Engineer: The target is the transposon-encoded protein TnpV from Oscillospiraceae, possibly just one domain of it. The site is mostly helical, with a little loop and strand.

Target sequence: MSRYKSEQTAYNSLKKKYVPLWSLDTNTVTVTHFNSDTLAVESKTYSTDFIRYHLHFSDSHCSDRLRRLVNEGKIMKYLDDMELKVSEAITRQVELWKQNDSCYQKAVLSGDAEKLLGLENCFISMAREIIFECMVYI

Starting nanobody: QLQLVESGGGLVQAGGSMRLSCAASRNISLMIWGWHRQAPGKQRELVAKIRATVHYYADSVKGRFTISRDNTKNTVYLQMNSLKVEDTAVYYCAANDVLIKRNYWGQGTQVTVSS

Here is the predicted structure of the unmutated complex.
């Protein structure tokens, strides 16, 4: 797990030194941005497990991509977009299975709450397996 | 980012009905949706929640309130019937995203039931 710092820096008068405009710590899953106009330091830590998995995969197999995204100041948007896109893909896949699975449809008609929740969790797990290979481990 | 916007609150006489709406900025089908309320000087309490087609209601509202959702409109509803003065509160829409494990709250809408 590595730290990535942008080549661009700006003076932080509160710390009395130049700091990177952007940094990524893949171990803490944290993106940090220094806003040189306001002198604010803004950090976002991602608690979402597949963001951690993607950063681990990228650090091991695609480190140049991470370096470029940090240098260009695009890393936070990239991770935010990925979080949303993976979530939407999983959701769409689960909804397609709910529409087409006869066991799920029977559970809806009978009002079997335990079966409905169990099937939904199963679909989420299956969708994660498929979607992670296509969208997370790349 | 998920944004929740409540609407439909206001003033209603006891015995009346009102429907609250909560519009979400994106697909809501894999979330646990809830309505909470907070009366003046009281703690916020769960009123109703829904996951998939499974519903839960607080005892104080069971039989009078119905939670429902329309995934095509990304909206969750709370139908409130046979309203009582003690139902007066600020009502909050809440969502728990089961994929990201994140909680989202709306700003709340005031419901006032007059006798």
């Amino acid at each position: 797990m590595s730290r990535y710092k942008s080549e661009q820096t700006a003076y932080n008068s509160l710390k009395k030194k130049y700091v990177p405009l952007w940094s990524l710590d893949t171990n803490t899953v944290t993106v940090t941005h220094f806003n040189s106009d306001t002198l604010a330091v803004e950090s976002k830590t991602y608690s979402t497990d597949f963001i951690r998995y993607h950063l681990h995969f990228s650090d091991s197999h695609c480190s140049d991509r991470l370096r470029r995204l940090v240098n260009e100041g695009k890393i936070m948007k990239y991770l935010d977009d990925m979080e949303l896109k993976v979530s939407e893909a999983i959701t769409r896949q689960v909804e397609l299975w709910k529409q087409n699975d006869s066991c799920y449809q029977k559970a809806v008609l009978s009002g079997d709450a335990e079966k409905l929740l169990g099937l939904e969790n199963c679909f989420i797990s299956m969708a994660r397996e498929i979607i992670f290979e296509c969208m997370v481990y790349i | 980012q998920l944004q929740l916007v409540e609407s439909g609150g206001g003033l209603v006489q006891a015995g009346g009905s009102m429907r609250l709406s909560c519009a979400a900025s994106r697909n809501i089908s894999l979330m646990i949706w809830g309505w909470h309320r907070q009366a003046p000087g009281k703690q916020r309490e769960l009123v109703a929640k829904i996951r998939a087609t499974v519903h839960y209601y607080a005892d104080s509202v069971k039989g009078r309130f119905t939670i429902s959702r329309d995934n095509t409109k990304n909206t969750v509803y709370l139908q409130m019937n046979s309203l009582k003065v003690e139902d007066t509160a600020v009502y909050y829409c809440a969502a728990n995203d089961v994929l990201i494990k994140r909680n989202y709250w709306g700003q709340g809408t005031q419901v006032t039931v007059s006798s």

How do they meet?

Analyst: All structures and outcomes here are computed, not measured. Numbering runs sequentially along each chain. In the binder's CDR1, R26 touches target L84, S29 hydrogen-bonds to E95, and L30 nestles among T91, V94, E120 and I124. In CDR2, R51 lies against target L117, salt-bridges E120 and hydrogen-bonds to N121, while V54 meets A113 and L117. In CDR3, L99 contacts target S87, I90 and I124, I100 touches T48 and E83, and R102 salt-bridges E83.

Engineer: How should the binder mutant S29A rank against the start?

Analyst: Level with it in predicted binding, so the start remains the current lead. Alanine still touches target E95 but loses the hydrogen bond, which suggests that bond contributes little.

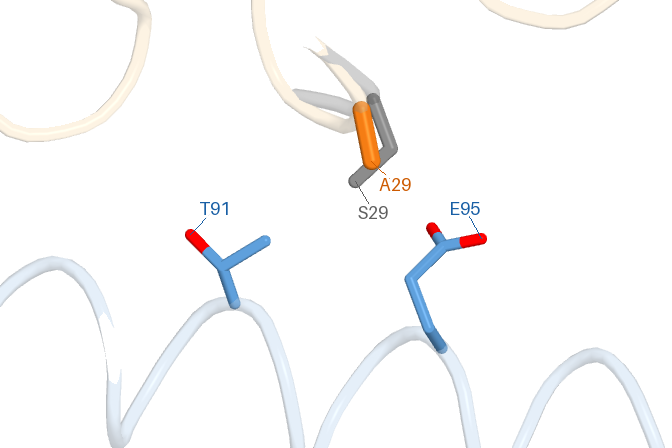
S29A beside target T91 and E95, with the old side chain gray, the new one orange and target residues blue. Dashes in these pictures mark polar contacts in a single prediction; the text counts only contacts that most of the models share.

Engineer: Does R26M+R51N+I100T strengthen binding?

Analyst: No, predicted binding gets far weaker, with no reliable pose. Short, neutral asparagine cannot reproduce R51's salt bridge to target E120, though any of the three swaps could be responsible.

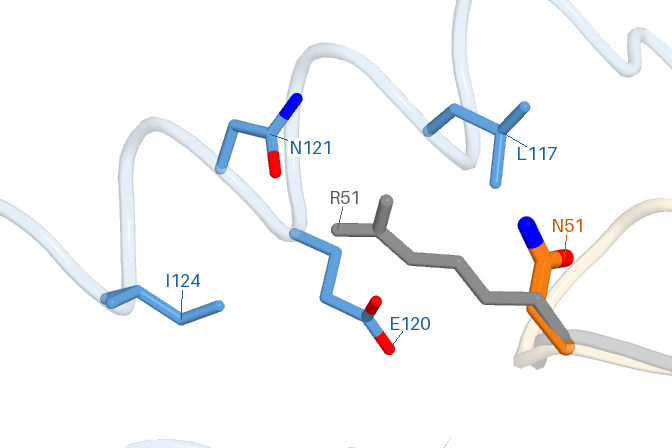
R51N, overlaid on the earlier pose, with target L117, E120, N121 and I124.

Engineer: Judge S29A+W33M: does binding drop?

Analyst: No, it is predicted to climb, and this becomes the current lead. S29A alone was neutral, which points to W33M. Neither residue at binder position 33 steadily touches the target, so the effect may be indirect, perhaps through loop shape.

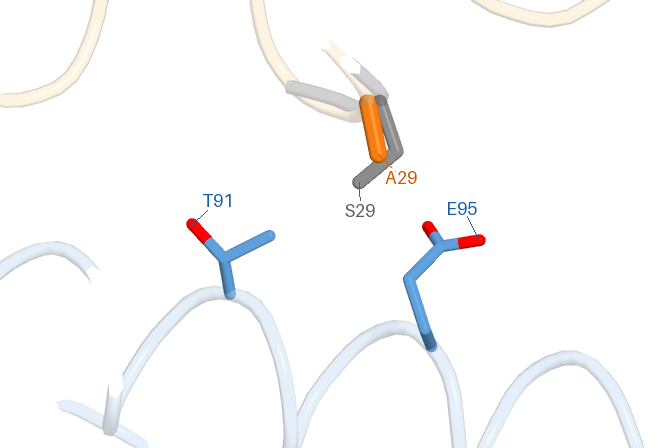
S29A with target T91 and E95.

Engineer: Is I100F better, worse or a tie?

Analyst: Worse, by prediction. In the current lead, I100 touches target T48, F50 and E83. Phenylalanine trades E83 for S87, and binder R26 loses target L84, so the ring may nudge the binder aside.

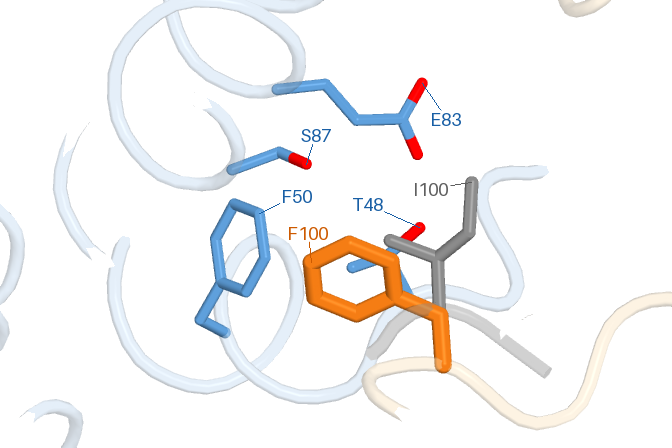
I100F with target T48, F50, E83 and S87.

Engineer: Where does R51H+V54L rank against the current lead?

Analyst: Far below it in modelled binding. Histidine retains target L117 but loses the E120 salt bridge and N121 hydrogen bond, while leucine keeps valine's partners. Binder T53 gains target L116, and binder R102 approaches the similarly charged target K44. The lost polar bonds seem the likeliest cause, though neither swap is isolated.

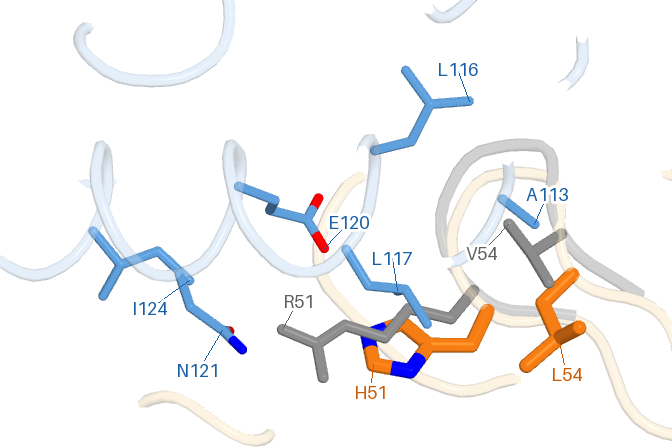
R51H+V54L with target A113, L116, L117, E120, N121 and I124.

Engineer: Does L30Y make binding stronger?

Analyst: No, it is expected to be far weaker, and no dependable pose emerges. Tyrosine is probably too bulky for leucine's niche around target V94 and I124.

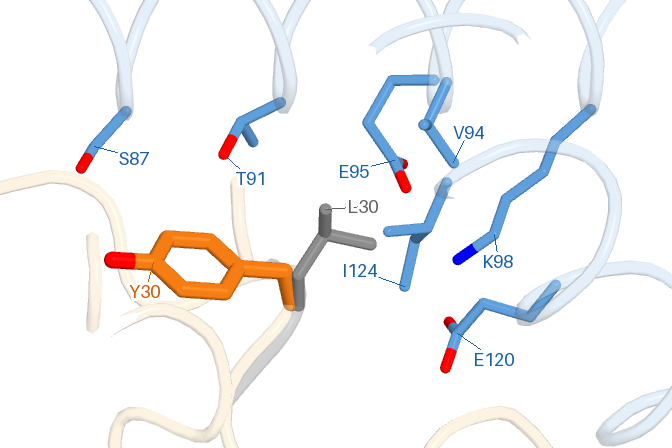
L30Y, overlaid on the earlier pose, with target S87, T91, V94, E95, K98, E120 and I124.

Engineer: Does binding fall with N27Y+R51W?

Analyst: Yes, predicted binding falls steeply, leaving the placement uncertain. In the current lead, N27 hydrogen-bonds to target E88 and R51 pairs with target E120. Large rings could disrupt both, and tryptophan offers no positive charge.

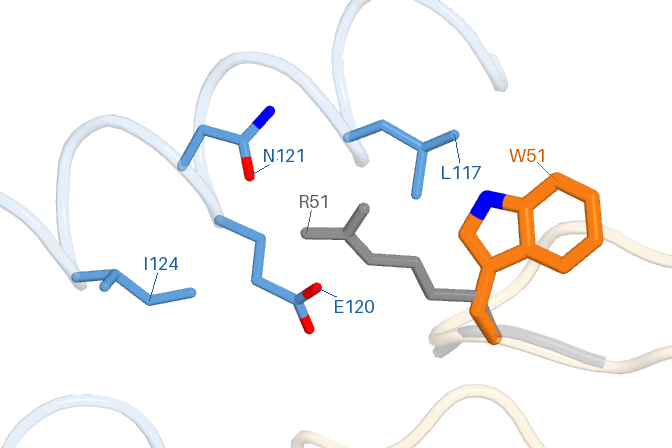
R51W, overlaid on the earlier pose, with target L117, E120, N121 and I124.

Engineer: Tag L30I+Y56S: better, worse or tie?

Analyst: Far worse as computed, without a trustworthy pose. Isoleucine branches nearer the backbone and may fit leucine's niche poorly. Binder Y56 has no steady target contact but could support CDR2, so either swap may matter.

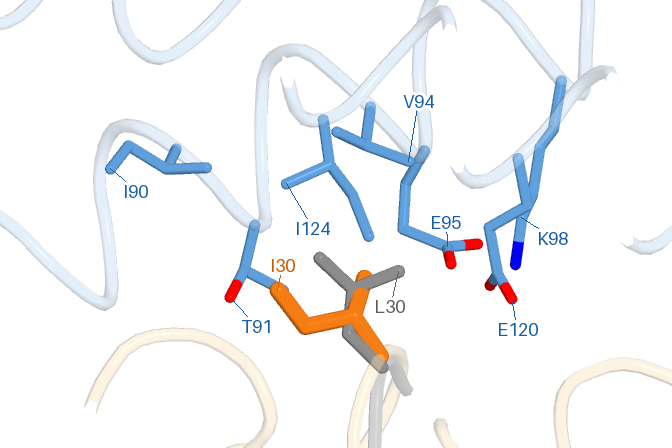
L30I with target I90, T91, V94, E95, K98, E120 and I124.

Engineer: How does N27F+A29Q+V54M rank?

Analyst: Above the current lead in predicted binding, so all three swaps carry forward. F27 rests against target E88 in place of the hydrogen bond, Q29 adds target T91 to E95, and M54 adds target L116. Binder R102 also nears target K44. Broader packing may explain the gain, but this mutant alone cannot assign credit.

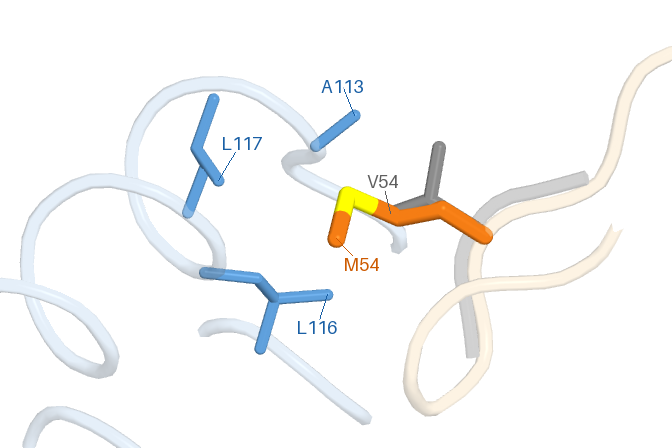
V54M with target A113, L116 and L117.

Engineer: Does R51Y+I100L strengthen binding?

Analyst: No, modelled binding weakens greatly. Leucine keeps isoleucine's partners, but tyrosine replaces the salt bridge to target E120 with a hydrogen bond and loses N121. Binder L30 also slips off target E120 and I124. A neutral hydrogen bond seems a poor substitute for the charge pair, although I100L may contribute.

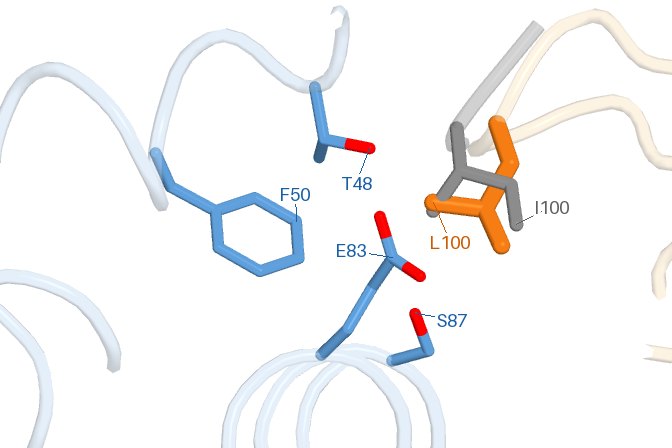
I100L with target T48, F50, E83 and S87.

Engineer: Judge A52R+R102H: does binding drop?

Analyst: Yes, sharply in the prediction, and the pose is unresolved. Binder A52 only grazes target K98, Y104 and E120, where arginine might crowd the surface or repel the lysine. Histidine at 102 would probably forfeit the salt bridge to target E83.

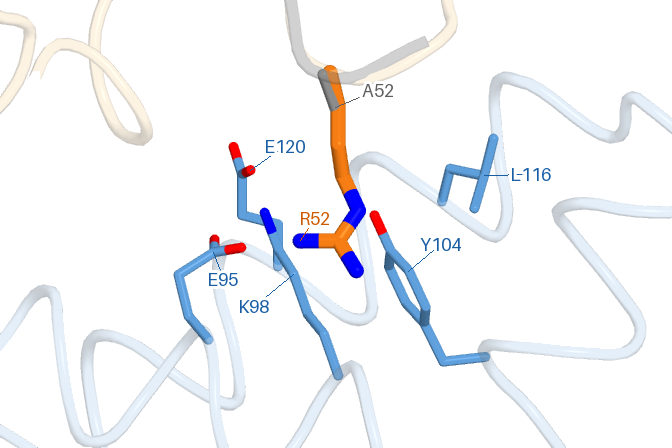
A52R, overlaid on the earlier pose, with target E95, K98, Y104, L116 and E120.

Engineer: Better, worse or tie for A52M+M54F?

Analyst: Far worse, by prediction. M52 now presses against target L117 and E120, and F54 keeps target A113, L116 and L117. These contacts don't explain the loss.

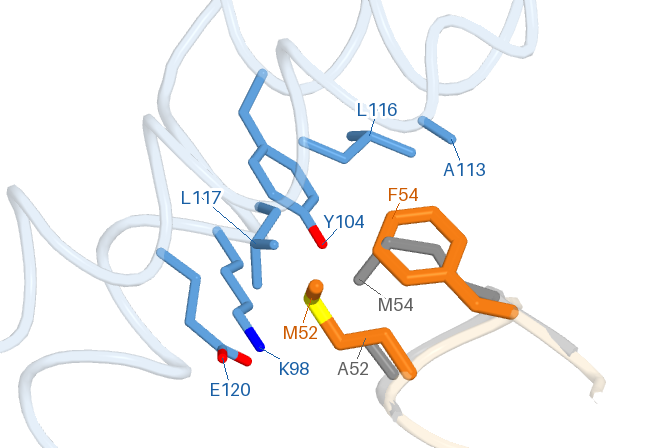
A52M+M54F with target K98, Y104, A113, L116, L117 and E120.

Engineer: Where should Q29K rank?

Analyst: Far below the current lead in expected binding, with no settled pose. Glutamine lies against target T91 and E95. Lysine might seem a natural partner for that glutamate, so the contacts leave this result unexplained.

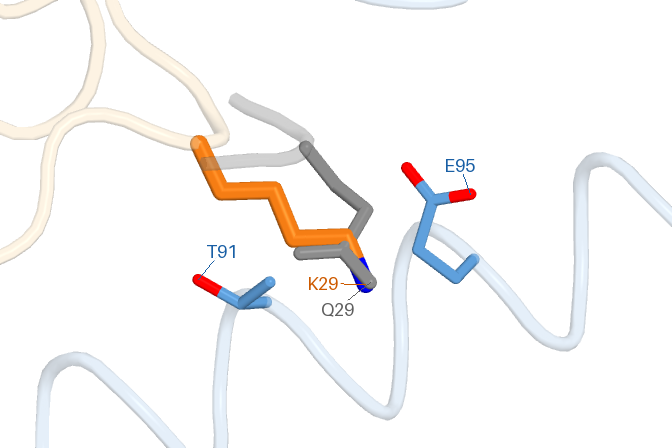
Q29K with target T91 and E95.

Engineer: Is binding stronger with Q29W+L30T?

Analyst: No, it is predicted to be far weaker, and the binder cannot be placed reliably. Tryptophan may crowd target T91 and E95, while small, polar threonine would cover target V94 and I124 less well than leucine.

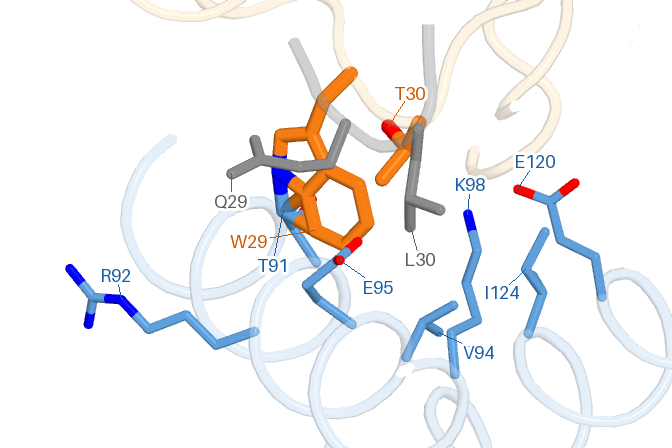
Q29W+L30T with target T91, R92, V94, E95, K98, E120 and I124.

Engineer: Does binding drop with L30V+I100R+R102Y?

Analyst: Yes, computed binding drops heavily, with no credible pose. The swaps shorten binder residue 30, put a charge where I100 meets target F50, and remove the arginine paired with target E83. Their effects cannot be separated.

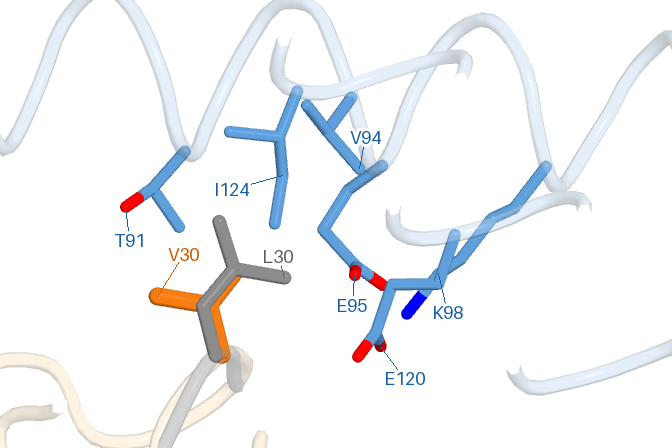
L30V, overlaid on the earlier pose, with target T91, V94, E95, K98, E120 and I124.

Engineer: Which tag fits L30E+L99T?

Analyst: Far worse, as modelled. The binder adopts a different pose in which neither new residue steadily touches the target. Both leucines had met target I124, and a charged or polar replacement probably suits that nonpolar surface poorly. Glutamate may also repel target E120.

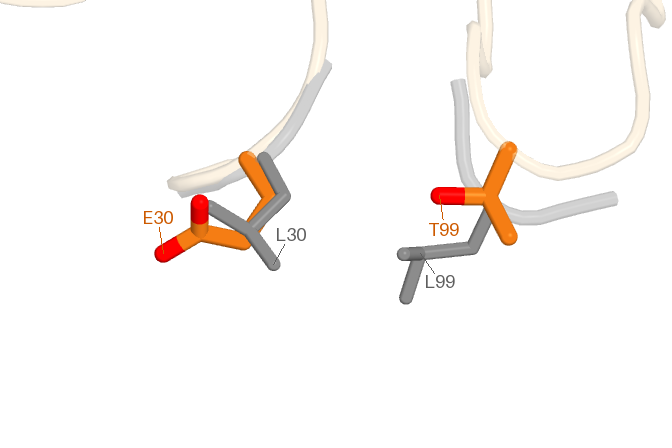
L30E+L99T, with the old binder overlaid on the new pose and no target residue close enough to draw.

Engineer: How should M54V rank against the current lead?

Analyst: Above it in predicted binding, so it takes over. Valine touches target A113, L116 and L117 just as methionine does, so the contacts don't explain the gain, though a compact, less flexible side chain may settle more easily. Restoring valine also suggests that the earlier triple mutant owed its advantage to N27F, A29Q or both.

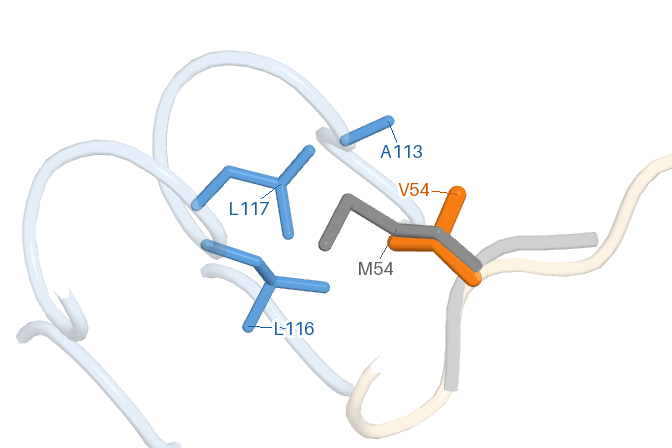
M54V with target A113, L116 and L117.

Engineer: Which design ranks highest overall?

Analyst: That one, which is the start with N27F+S29Q+W33M. Its predicted binding is far better than the start's, and its interface is modelled with confidence. F27 lies across target L84, S87, E88 and T91, and R102 hydrogen-bonds to target T48 while keeping its E83 salt bridge.

Final sequence: QLQLVESGGGLVQAGGSMRLSCAASRFIQLMIMGWHRQAPGKQRELVAKIRATVHYYADSVKGRFTISRDNTKNTVYLQMNSLKVEDTAVYYCAANDVLIKRNYWGQGTQVTVSS

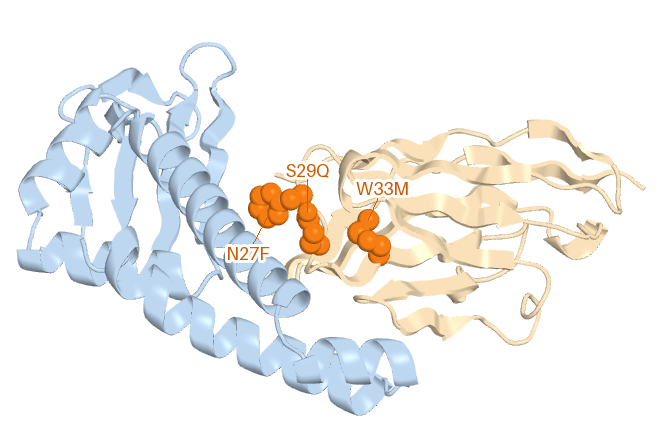
The final complex, with the target pale blue, the binder pale orange and side chains that differ from the start as orange spheres.

Engineer: What does this target want from a binder?

Analyst: The predictions favor aliphatic packing flanked by charge pairs. Binder L30 and L99 cover the helical surface around target I90, V94 and I124, V54 meets the patch around target L117, and I100 sits by target F50. Arginines at binder 51 and 102 pair with target E120 and E83. Phenylalanine at 27 and glutamine at 29 are favored together, as is methionine at 33, away from direct contact.

They argue against tyrosine at 30, lysine at 29, phenylalanine at 100 and side chains larger than valine at 54. Every mutant replacing binder L30, R51, A52, L99 or R102 ranks far worse, so the predictions favor keeping them, though only L30 among these is ever changed alone.